# An antibody at the tryptophan face of a DUF433 protein

A tryptophan sat in a loop between two helices, one carrying basic and nonpolar side chains, the other a run of glutamates. That was our site, on a DUF433 domain-containing protein from Jiangella, and the binder was an antibody Fv.

The target sequence: MCVCHPWHTEGVNGFDRITIEPGKMGGQPCIRGHRLTVEHLLRLIGAGWSLEQVQEEFPFIEAADLQQAIAYASFSVREFHLPVKQSA

The starting design: VH: EVQLVESGGGLVQPGGSLRLSCAASGYTFSKHTINWVRQAPGKGLEWVGWISARSGRPTYAADFKRRFTFSLDTSKSTAYLQMNSLRAEDTAVYYCAKLLFYEEESNVLLSVWGQGTLVTVSS VL: DIQLTQSPSSLSASVGDRVTITCSASQDGVYVVNWYQQKPGKAPKVLIYFTDELGSGVPSRFSGSGSGTDFTLTISSLQPEDFATYYCQQLNSRNYTFGQGTKVEIK

Backbone model:
């Protein structure tokens, strides 16, 4: 578990744009209370979407949202080392 | 309610041209994309491309970029598909669609399709 | 360009059967896949977005999964209203390719 508080909805440790709400998207981390998870946003980026393309489908997204989503995910990579070509 | 309505389909001879319209309502047209998808009779869905109403920039599937042109009239919340040098294999129902549309008020993700407009290319 | 191949191209099944449709991409990588249902004479509608998220109003018997190049749509207990053609679609930044479709017929 990261020493940051990735599940907080407040601006603690730079994750004030990531929200975790019981009953929303299965409790997954979302962007500022919207039904767009950090995971889904990053899957779009992995599929080659630019920020501008993301904003064309999700106009509420700001550059800082993506920056925090990436920072949030980078803590996960520090804590977990999954084998290449599979997810655990 | 978000709606898309295609029009302008019809019968055209090979080598001819036709312009399809996609009238959009129920959302802020200038912030989003519009996709064009076609379906030949008895065949699957084929993505033609999209245009951003935000930037005005089109992206075409490779097979269409020489003969098809997307355009917009933001004042009418309408997208256009100009088809030139039509061939028999262009016979299809043409849809405009929002393949991925986040509706902020209801906090849901949708796809929105029109009912389609038939283009028939034959002699 | 990335091609999507669905398997099978068609199938017949009975009400209550579990139905599985696969969608395979021609290149390795992480993809975002949507699934659509199309009934005769109607425009398609989304069933699954982002590989595994159920669309609004879609019955829970539908589910999606997958990663890398292989994706699956599952109908856990087929109903009479589920006869339709199903399409996968990848949402790569420059290519929103559809699979060729899978026709599901109810016996």

Every structure and outcome here was computed, and none was measured. Numbering runs sequentially along each chain. A script chose the mutations and applied them to the best design so far, which I call the template.

In the starting model, that tryptophan, target W49, met both antibody chains. The heavy chain also covered target E56 and E57 and the loops bearing R35 and F58, while the light chain lay along target H40 to A47.

## The acidic helix and the basic loop

The first design carried heavy-chain S55T, and the verdict on predicted binding was no real change. This CDR-H2 serine only grazed target E56, and threonine only grazed E52 and E56. The added methyl group apparently had little to work with, and the template stayed.

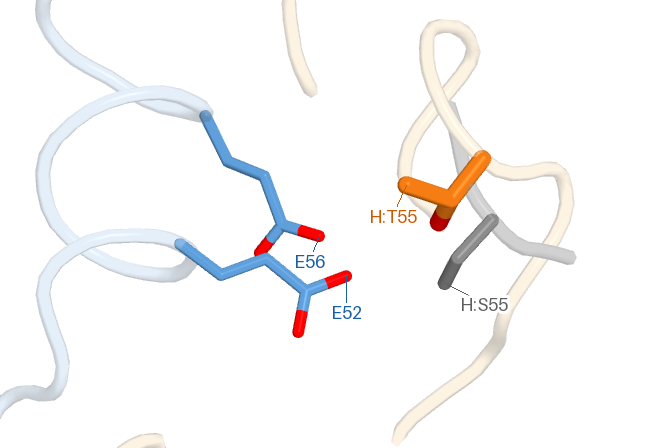
Heavy-chain S55T, with the old side chain in gray, the new one in orange, and target E52 and E56 in blue. Here and below, any dashes link polar atoms that lie close in one sampled model; the text counts only contacts that most of the models share.

Heavy-chain T33Y and Y102W against the template came out as a tie in predicted binding. Tyrosine at 33 kept the hydrogen bond to target E57 and added packing there. Tryptophan at 102 still lay against target H34, R35, F58 and F60, but gave up the hydrogen bonds to H34 and the R35 backbone. Either aromatic ring may have sufficed, or the mutations offset each other. Neither was kept.

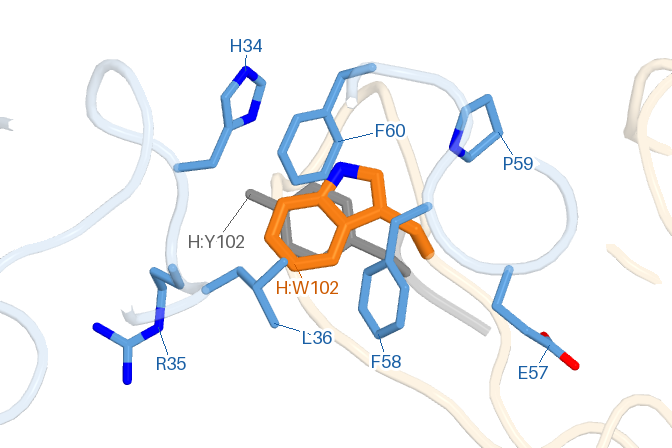
Heavy-chain Y102W among target H34, R35, F58 and F60.

The design with heavy-chain N107D and light-chain S93D gained predicted affinity and became the template. In CDR-H3, aspartate preserved the hydrogen bond to the target R35 backbone and added salt bridges to K24 and R35, which neutral asparagine could not form. In CDR-L3, D93 kept the backbone bond to target A47 but let go of G48, W49 and Q53. Charge pairing was a tempting explanation, though neither mutation was isolated.

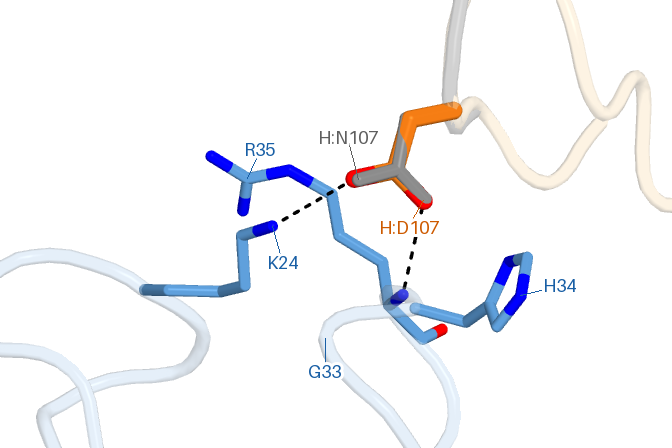
Heavy-chain N107D beside target K24, H34 and R35.

If tested, a design combining heavy-chain Y102D with light-chain V32G, D52S and R94A would be expected to fall far behind the template. It could not be placed reliably, so I can describe only the earlier contacts. Heavy-chain Y102 had nestled among target H34, R35, F58 and F60. Light-chain V32 and D52 had engaged target R43, and light-chain R94 had paired with target E56 and E57. Losing any of these might have mattered.

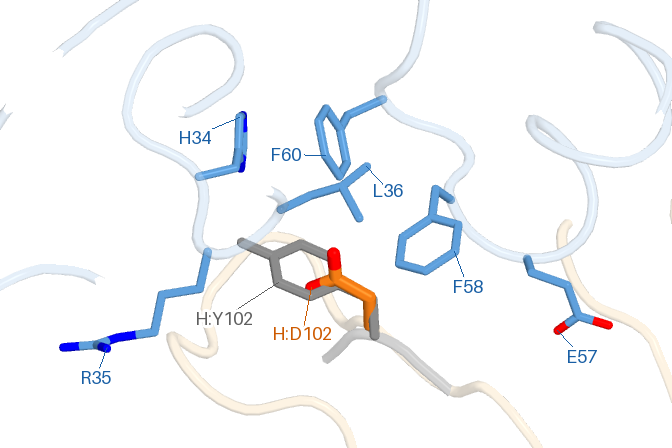
Heavy-chain Y102D laid onto the earlier design's pose, near target H34, R35, F58 and F60.

For heavy-chain S52Q and D107N with light-chain D52W and Y96L, the computed guess was much weaker binding. Again no trustworthy pose emerged. The heavy-chain mutations replaced partners of target E56, K24 and R35, and the light-chain ones replaced partners of target R43 and W49. The blame could not be divided.

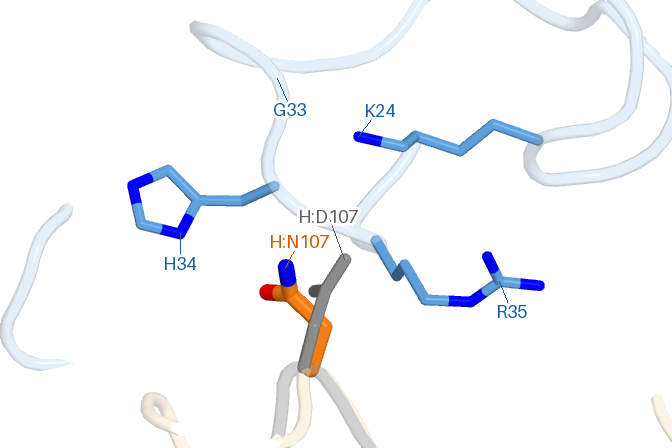
Heavy-chain D107N with target K24, G33, H34 and R35.

With heavy-chain S52D alone, the binder was predicted to hold the target less firmly. Serine had hydrogen-bonded to target E56, whereas aspartate lost that bond and set a negative charge beside the glutamate. Heavy-chain R54 also stopped packing there. I inferred that trading a donor for a like charge suited this acidic helix poorly.

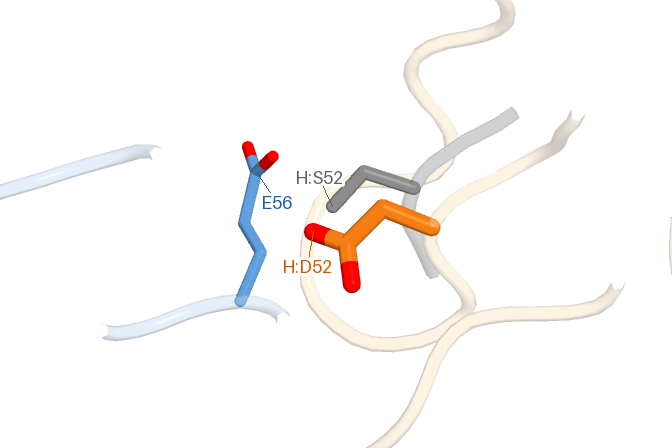
Heavy-chain S52D next to target E56.

## Around the tryptophan loop and its flanking arginines

Next came light-chain T51I, and the verdict was improved predicted binding, making this the template. Both side chains merely brushed target R43, so direct contact did not explain the gain. The surroundings did change: light-chain Y31 settled against target R43 and G46, bonding to R43 through its backbone. Light-chain F50 and D52 lost their bonds to that arginine, and D52 no longer sat near the like charge of target E39.

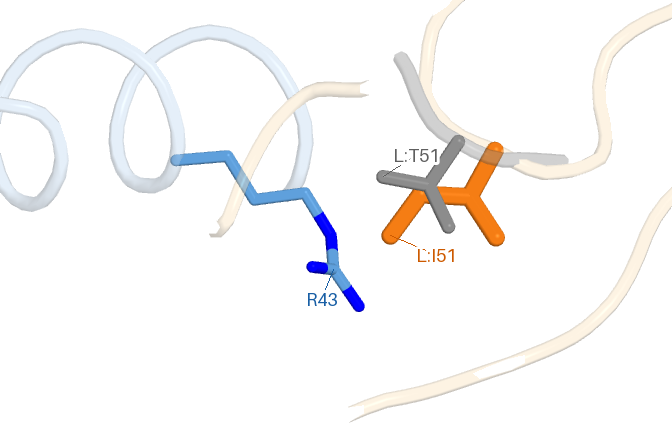
Light-chain T51I next to target R43.

Set against this template, light-chain D93G drew level in predicted binding. Glycine kept the backbone bond to target A47 and added one from its backbone to target Q53. The position seemed to work through its main chain, leaving the aspartate side chain dispensable. The template did not change.

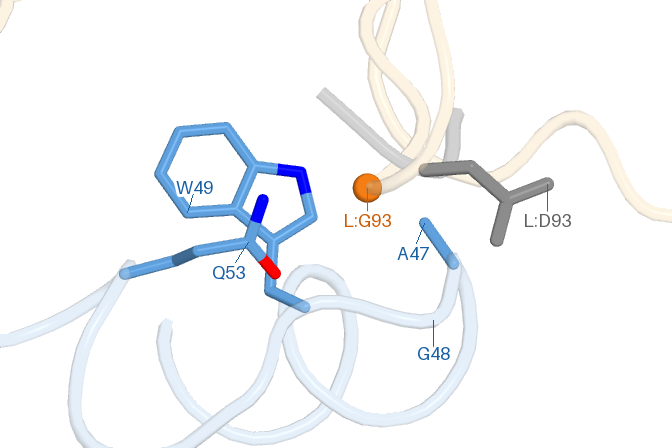
Light-chain D93G beside target A47, G48, W49 and Q53.

Combining heavy-chain T33S with light-chain I51V, D93G and Y96R brought a gain in predicted affinity, and all four were carried forward. Heavy-chain S33 kept the hydrogen bond to target E57. On the light chain, V51 still skimmed target R43, G93 again reached Q53, and R96 took over the packing against W49.

Elsewhere, heavy-chain K98 formed a salt bridge with target E57, and heavy-chain Y102 gained a backbone bond to it. Arginine can lie against an aromatic ring while bringing positive charge near acids, which may have helped, but the credit belonged to the group.

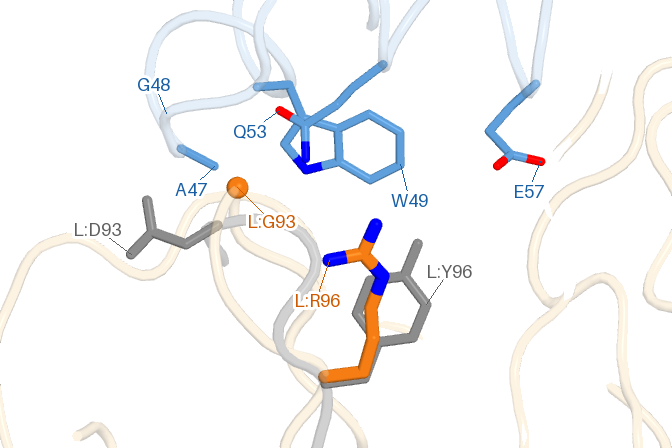
Light-chain D93G and Y96R with target A47, W49, Q53 and E57.

Put to a test, heavy-chain S33T with D107N would be expected to finish level with the new template, and the pair was not adopted. Threonine made the same contacts as serine. Asparagine still touched target R35 but lost the salt bridges and the backbone hydrogen bond, while heavy-chain Y102 picked up a bond to that backbone. The salt bridges thus looked less essential than we might have supposed.

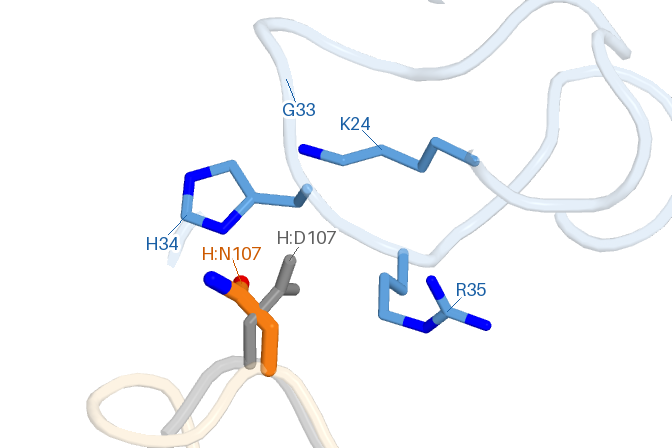
Heavy-chain D107N near target K24, H34 and R35.

The forecast for heavy-chain L109I with light-chain Y31G was weaker binding. Isoleucine, like leucine, rested on target F58. Glycine, however, surrendered the tyrosine's packing across target R43, G46 and A47, along with its backbone bond to R43. The missing ring seemed the likelier cause, although heavy-chain L100 also lost contact with target W49 and E57.

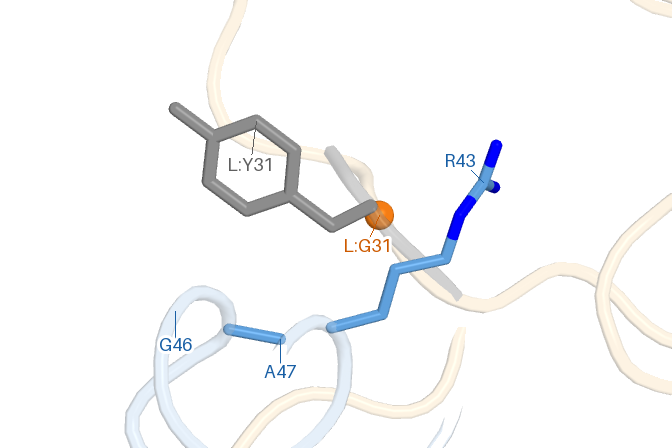
Light-chain Y31G beside target R43, G46 and A47.

With light-chain L91R, the modelled binder held the target far less firmly. Arginine packed against target W49 and formed salt bridges to E56 and E57, which sounded attractive. But the leucine's backbone hydrogen bond to W49 vanished, as did the bonds from heavy-chain H32 and S33 to those glutamates. My reading was that the new charge disrupted an arrangement that had already served them well.

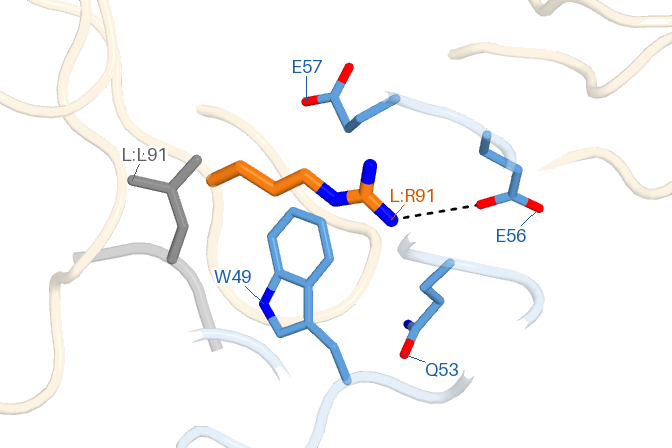
Light-chain L91R among target W49, Q53, E56 and E57.

For light-chain N92F, the verdict on predicted binding was much worse. Both residues leaned on target A47, so the local contact explained little. Farther off, heavy-chain R57 lost its salt bridge to target E52, and heavy-chain Y102 its backbone bond to target E57. The bulky ring may have disturbed the wider fit.

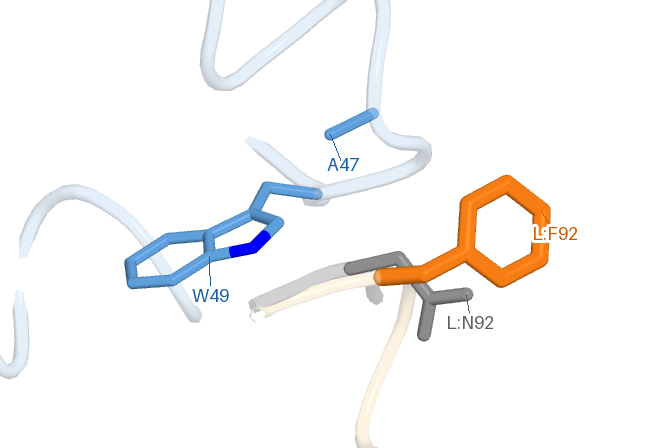
Light-chain N92F beside target A47 and W49.

Heavy-chain D107N with light-chain R96Y, compared with the template, left the advantage in predicted binding with the template. Asparagine again forfeited the salt bridges to target K24 and R35, while tyrosine still covered target W49. Because D107N had been tolerated alongside heavy-chain S33T, suspicion fell on the loss of light-chain R96, though that mutation was never tried alone.

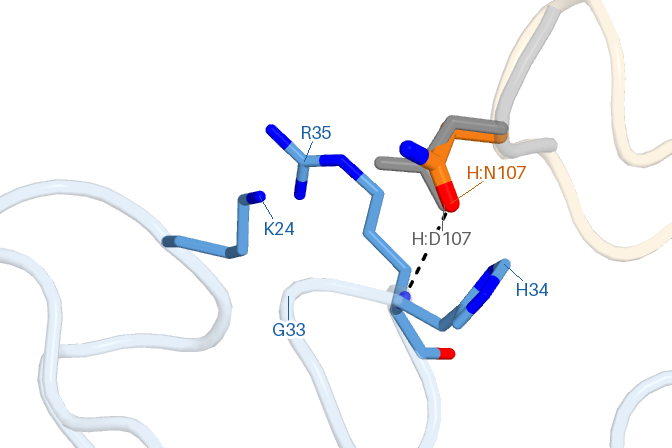
Heavy-chain D107N shown with target K24 and G33 through R35.

## The rim and the nonpolar patches

The heavy-chain K31R design showed parity in predicted affinity and was not retained. Lysine had only skirted target Q55, E56 and P59, and arginine likewise skirted Q55 and E56. Exchanging one positive side chain for another at the rim apparently mattered little.

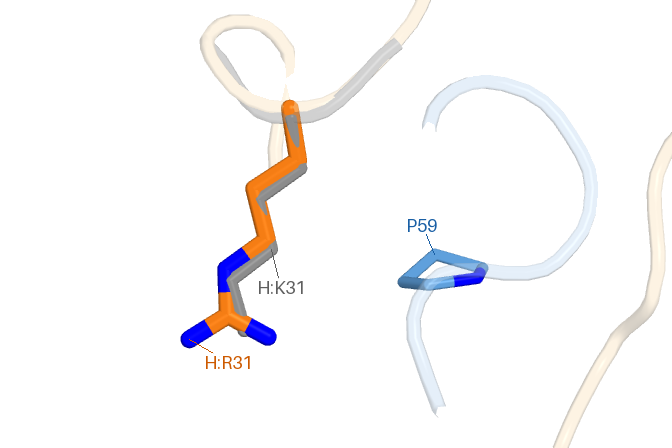
Heavy-chain K31R near target P59.

Were heavy-chain K31D and light-chain G93E tested together, the prediction would put them far behind the template. Aspartate remained marginal, near target E56. Glutamate gave up the glycine's backbone bonds to target A47 and Q53, instead pairing with R43, packing against L44 and A47, and bonding through its backbone to W49. The pose shifted, and heavy-chain R57 and K98 lost their salt bridges, so the new contacts seemingly came at the expense of established ones.

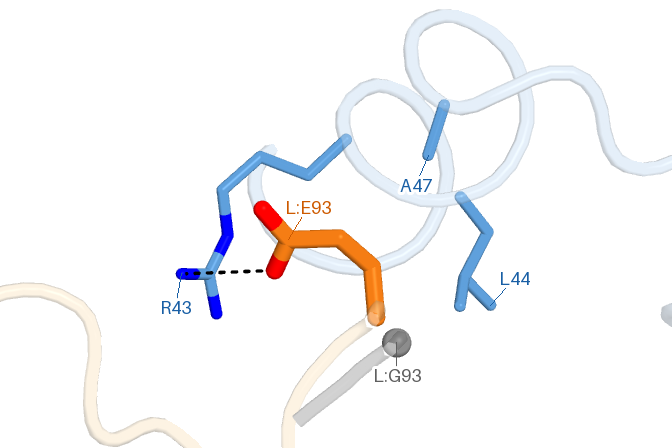
Light-chain G93E with target R43, L44 and A47, the old binder laid onto the new pose.

For light-chain F50I with L91R, the expectation was sharply weakened binding. The CDR-L2 phenylalanine had spanned target H40, L44 and F58, and isoleucine no longer reached L44. Arginine again engaged target E56 and E57 as heavy-chain H32 and S33 lost their bonds, and the binder moved. L91R had done great damage alone, so the cost of F50I remained unknown.

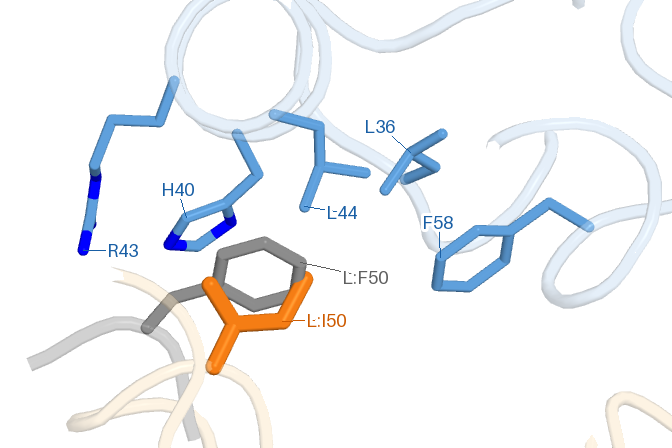
Light-chain F50I among target L36, H40, R43, L44 and F58.

With heavy-chain E104Y and light-chain V32A, N92S and R96F, the binder's predicted grip was far looser. The new tyrosine added target F60 to its contact with H34. On the light chain, however, alanine lost the packing against target R43 and L44, serine scarcely reached A47, and phenylalanine met W49 without a positive charge. Those losses plausibly outweighed the added packing.

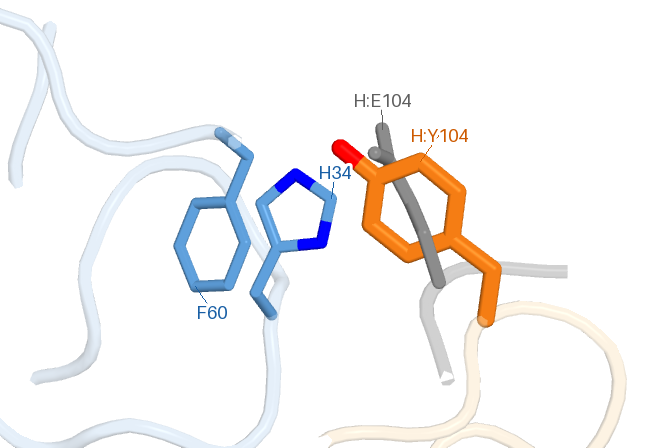
Heavy-chain E104Y beside target H34 and F60.

## The whole interface

The best design overall was the ninth, which was predicted to bind far better than the start and had a confidently modelled interface. It differed from the start by heavy-chain T33S and N107D and light-chain T51V, S93G and Y96R.

Its sequence: VH: EVQLVESGGGLVQPGGSLRLSCAASGYTFSKHSINWVRQAPGKGLEWVGWISARSGRPTYAADFKRRFTFSLDTSKSTAYLQMNSLRAEDTAVYYCAKLLFYEEESDVLLSVWGQGTLVTVSS VL: DIQLTQSPSSLSASVGDRVTITCSASQDGVYVVNWYQQKPGKAPKVLIYFVDELGSGVPSRFSGSGSGTDFTLTISSLQPEDFATYYCQQLNGRNRTFGQGTKVEIK

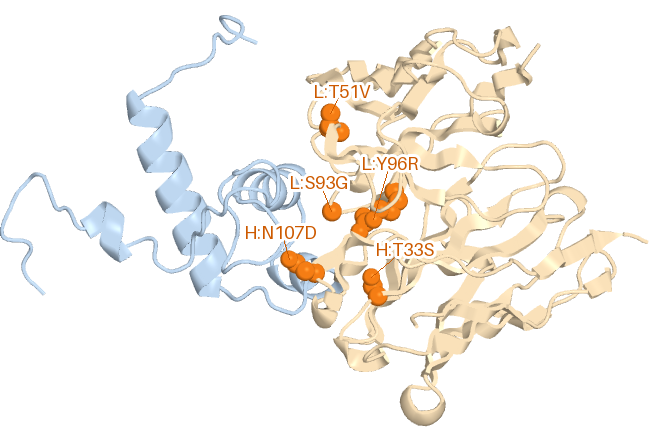
The whole final complex, with the target in pale blue, the binder in pale orange, and side chains that differ from the start as orange spheres.

So what did this target want? Along its acidic helix, the predictions favored hydrogen-bond donors at heavy-chain 33 and 52, with heavy-chain R57 and K98 supplying opposite charge. They favored an aromatic ring at heavy-chain 102 among target H34, F58 and F60. Aspartate at heavy-chain 107 complemented target K24 and R35, although asparagine was tolerated in one pairing.

On the light chain, the favored designs kept Y31, V32 and F50 against the target's H40 to A47 helix. They had valine or isoleucine at 51, backbone hydrogen bonds from L91 and a compact residue at 93, and, in the best case, arginine at 96 against target W49. Several of these preferences rested on grouped mutations.

The predictions argued against an acid at heavy-chain 52, arginine at light-chain 91 and a large ring at light-chain 92. Less certainly, they disfavored glutamate at light-chain 93 and trimming the side chains that did the packing. A new salt bridge appeared a poor bargain whenever it cost the interface its existing hydrogen bonds.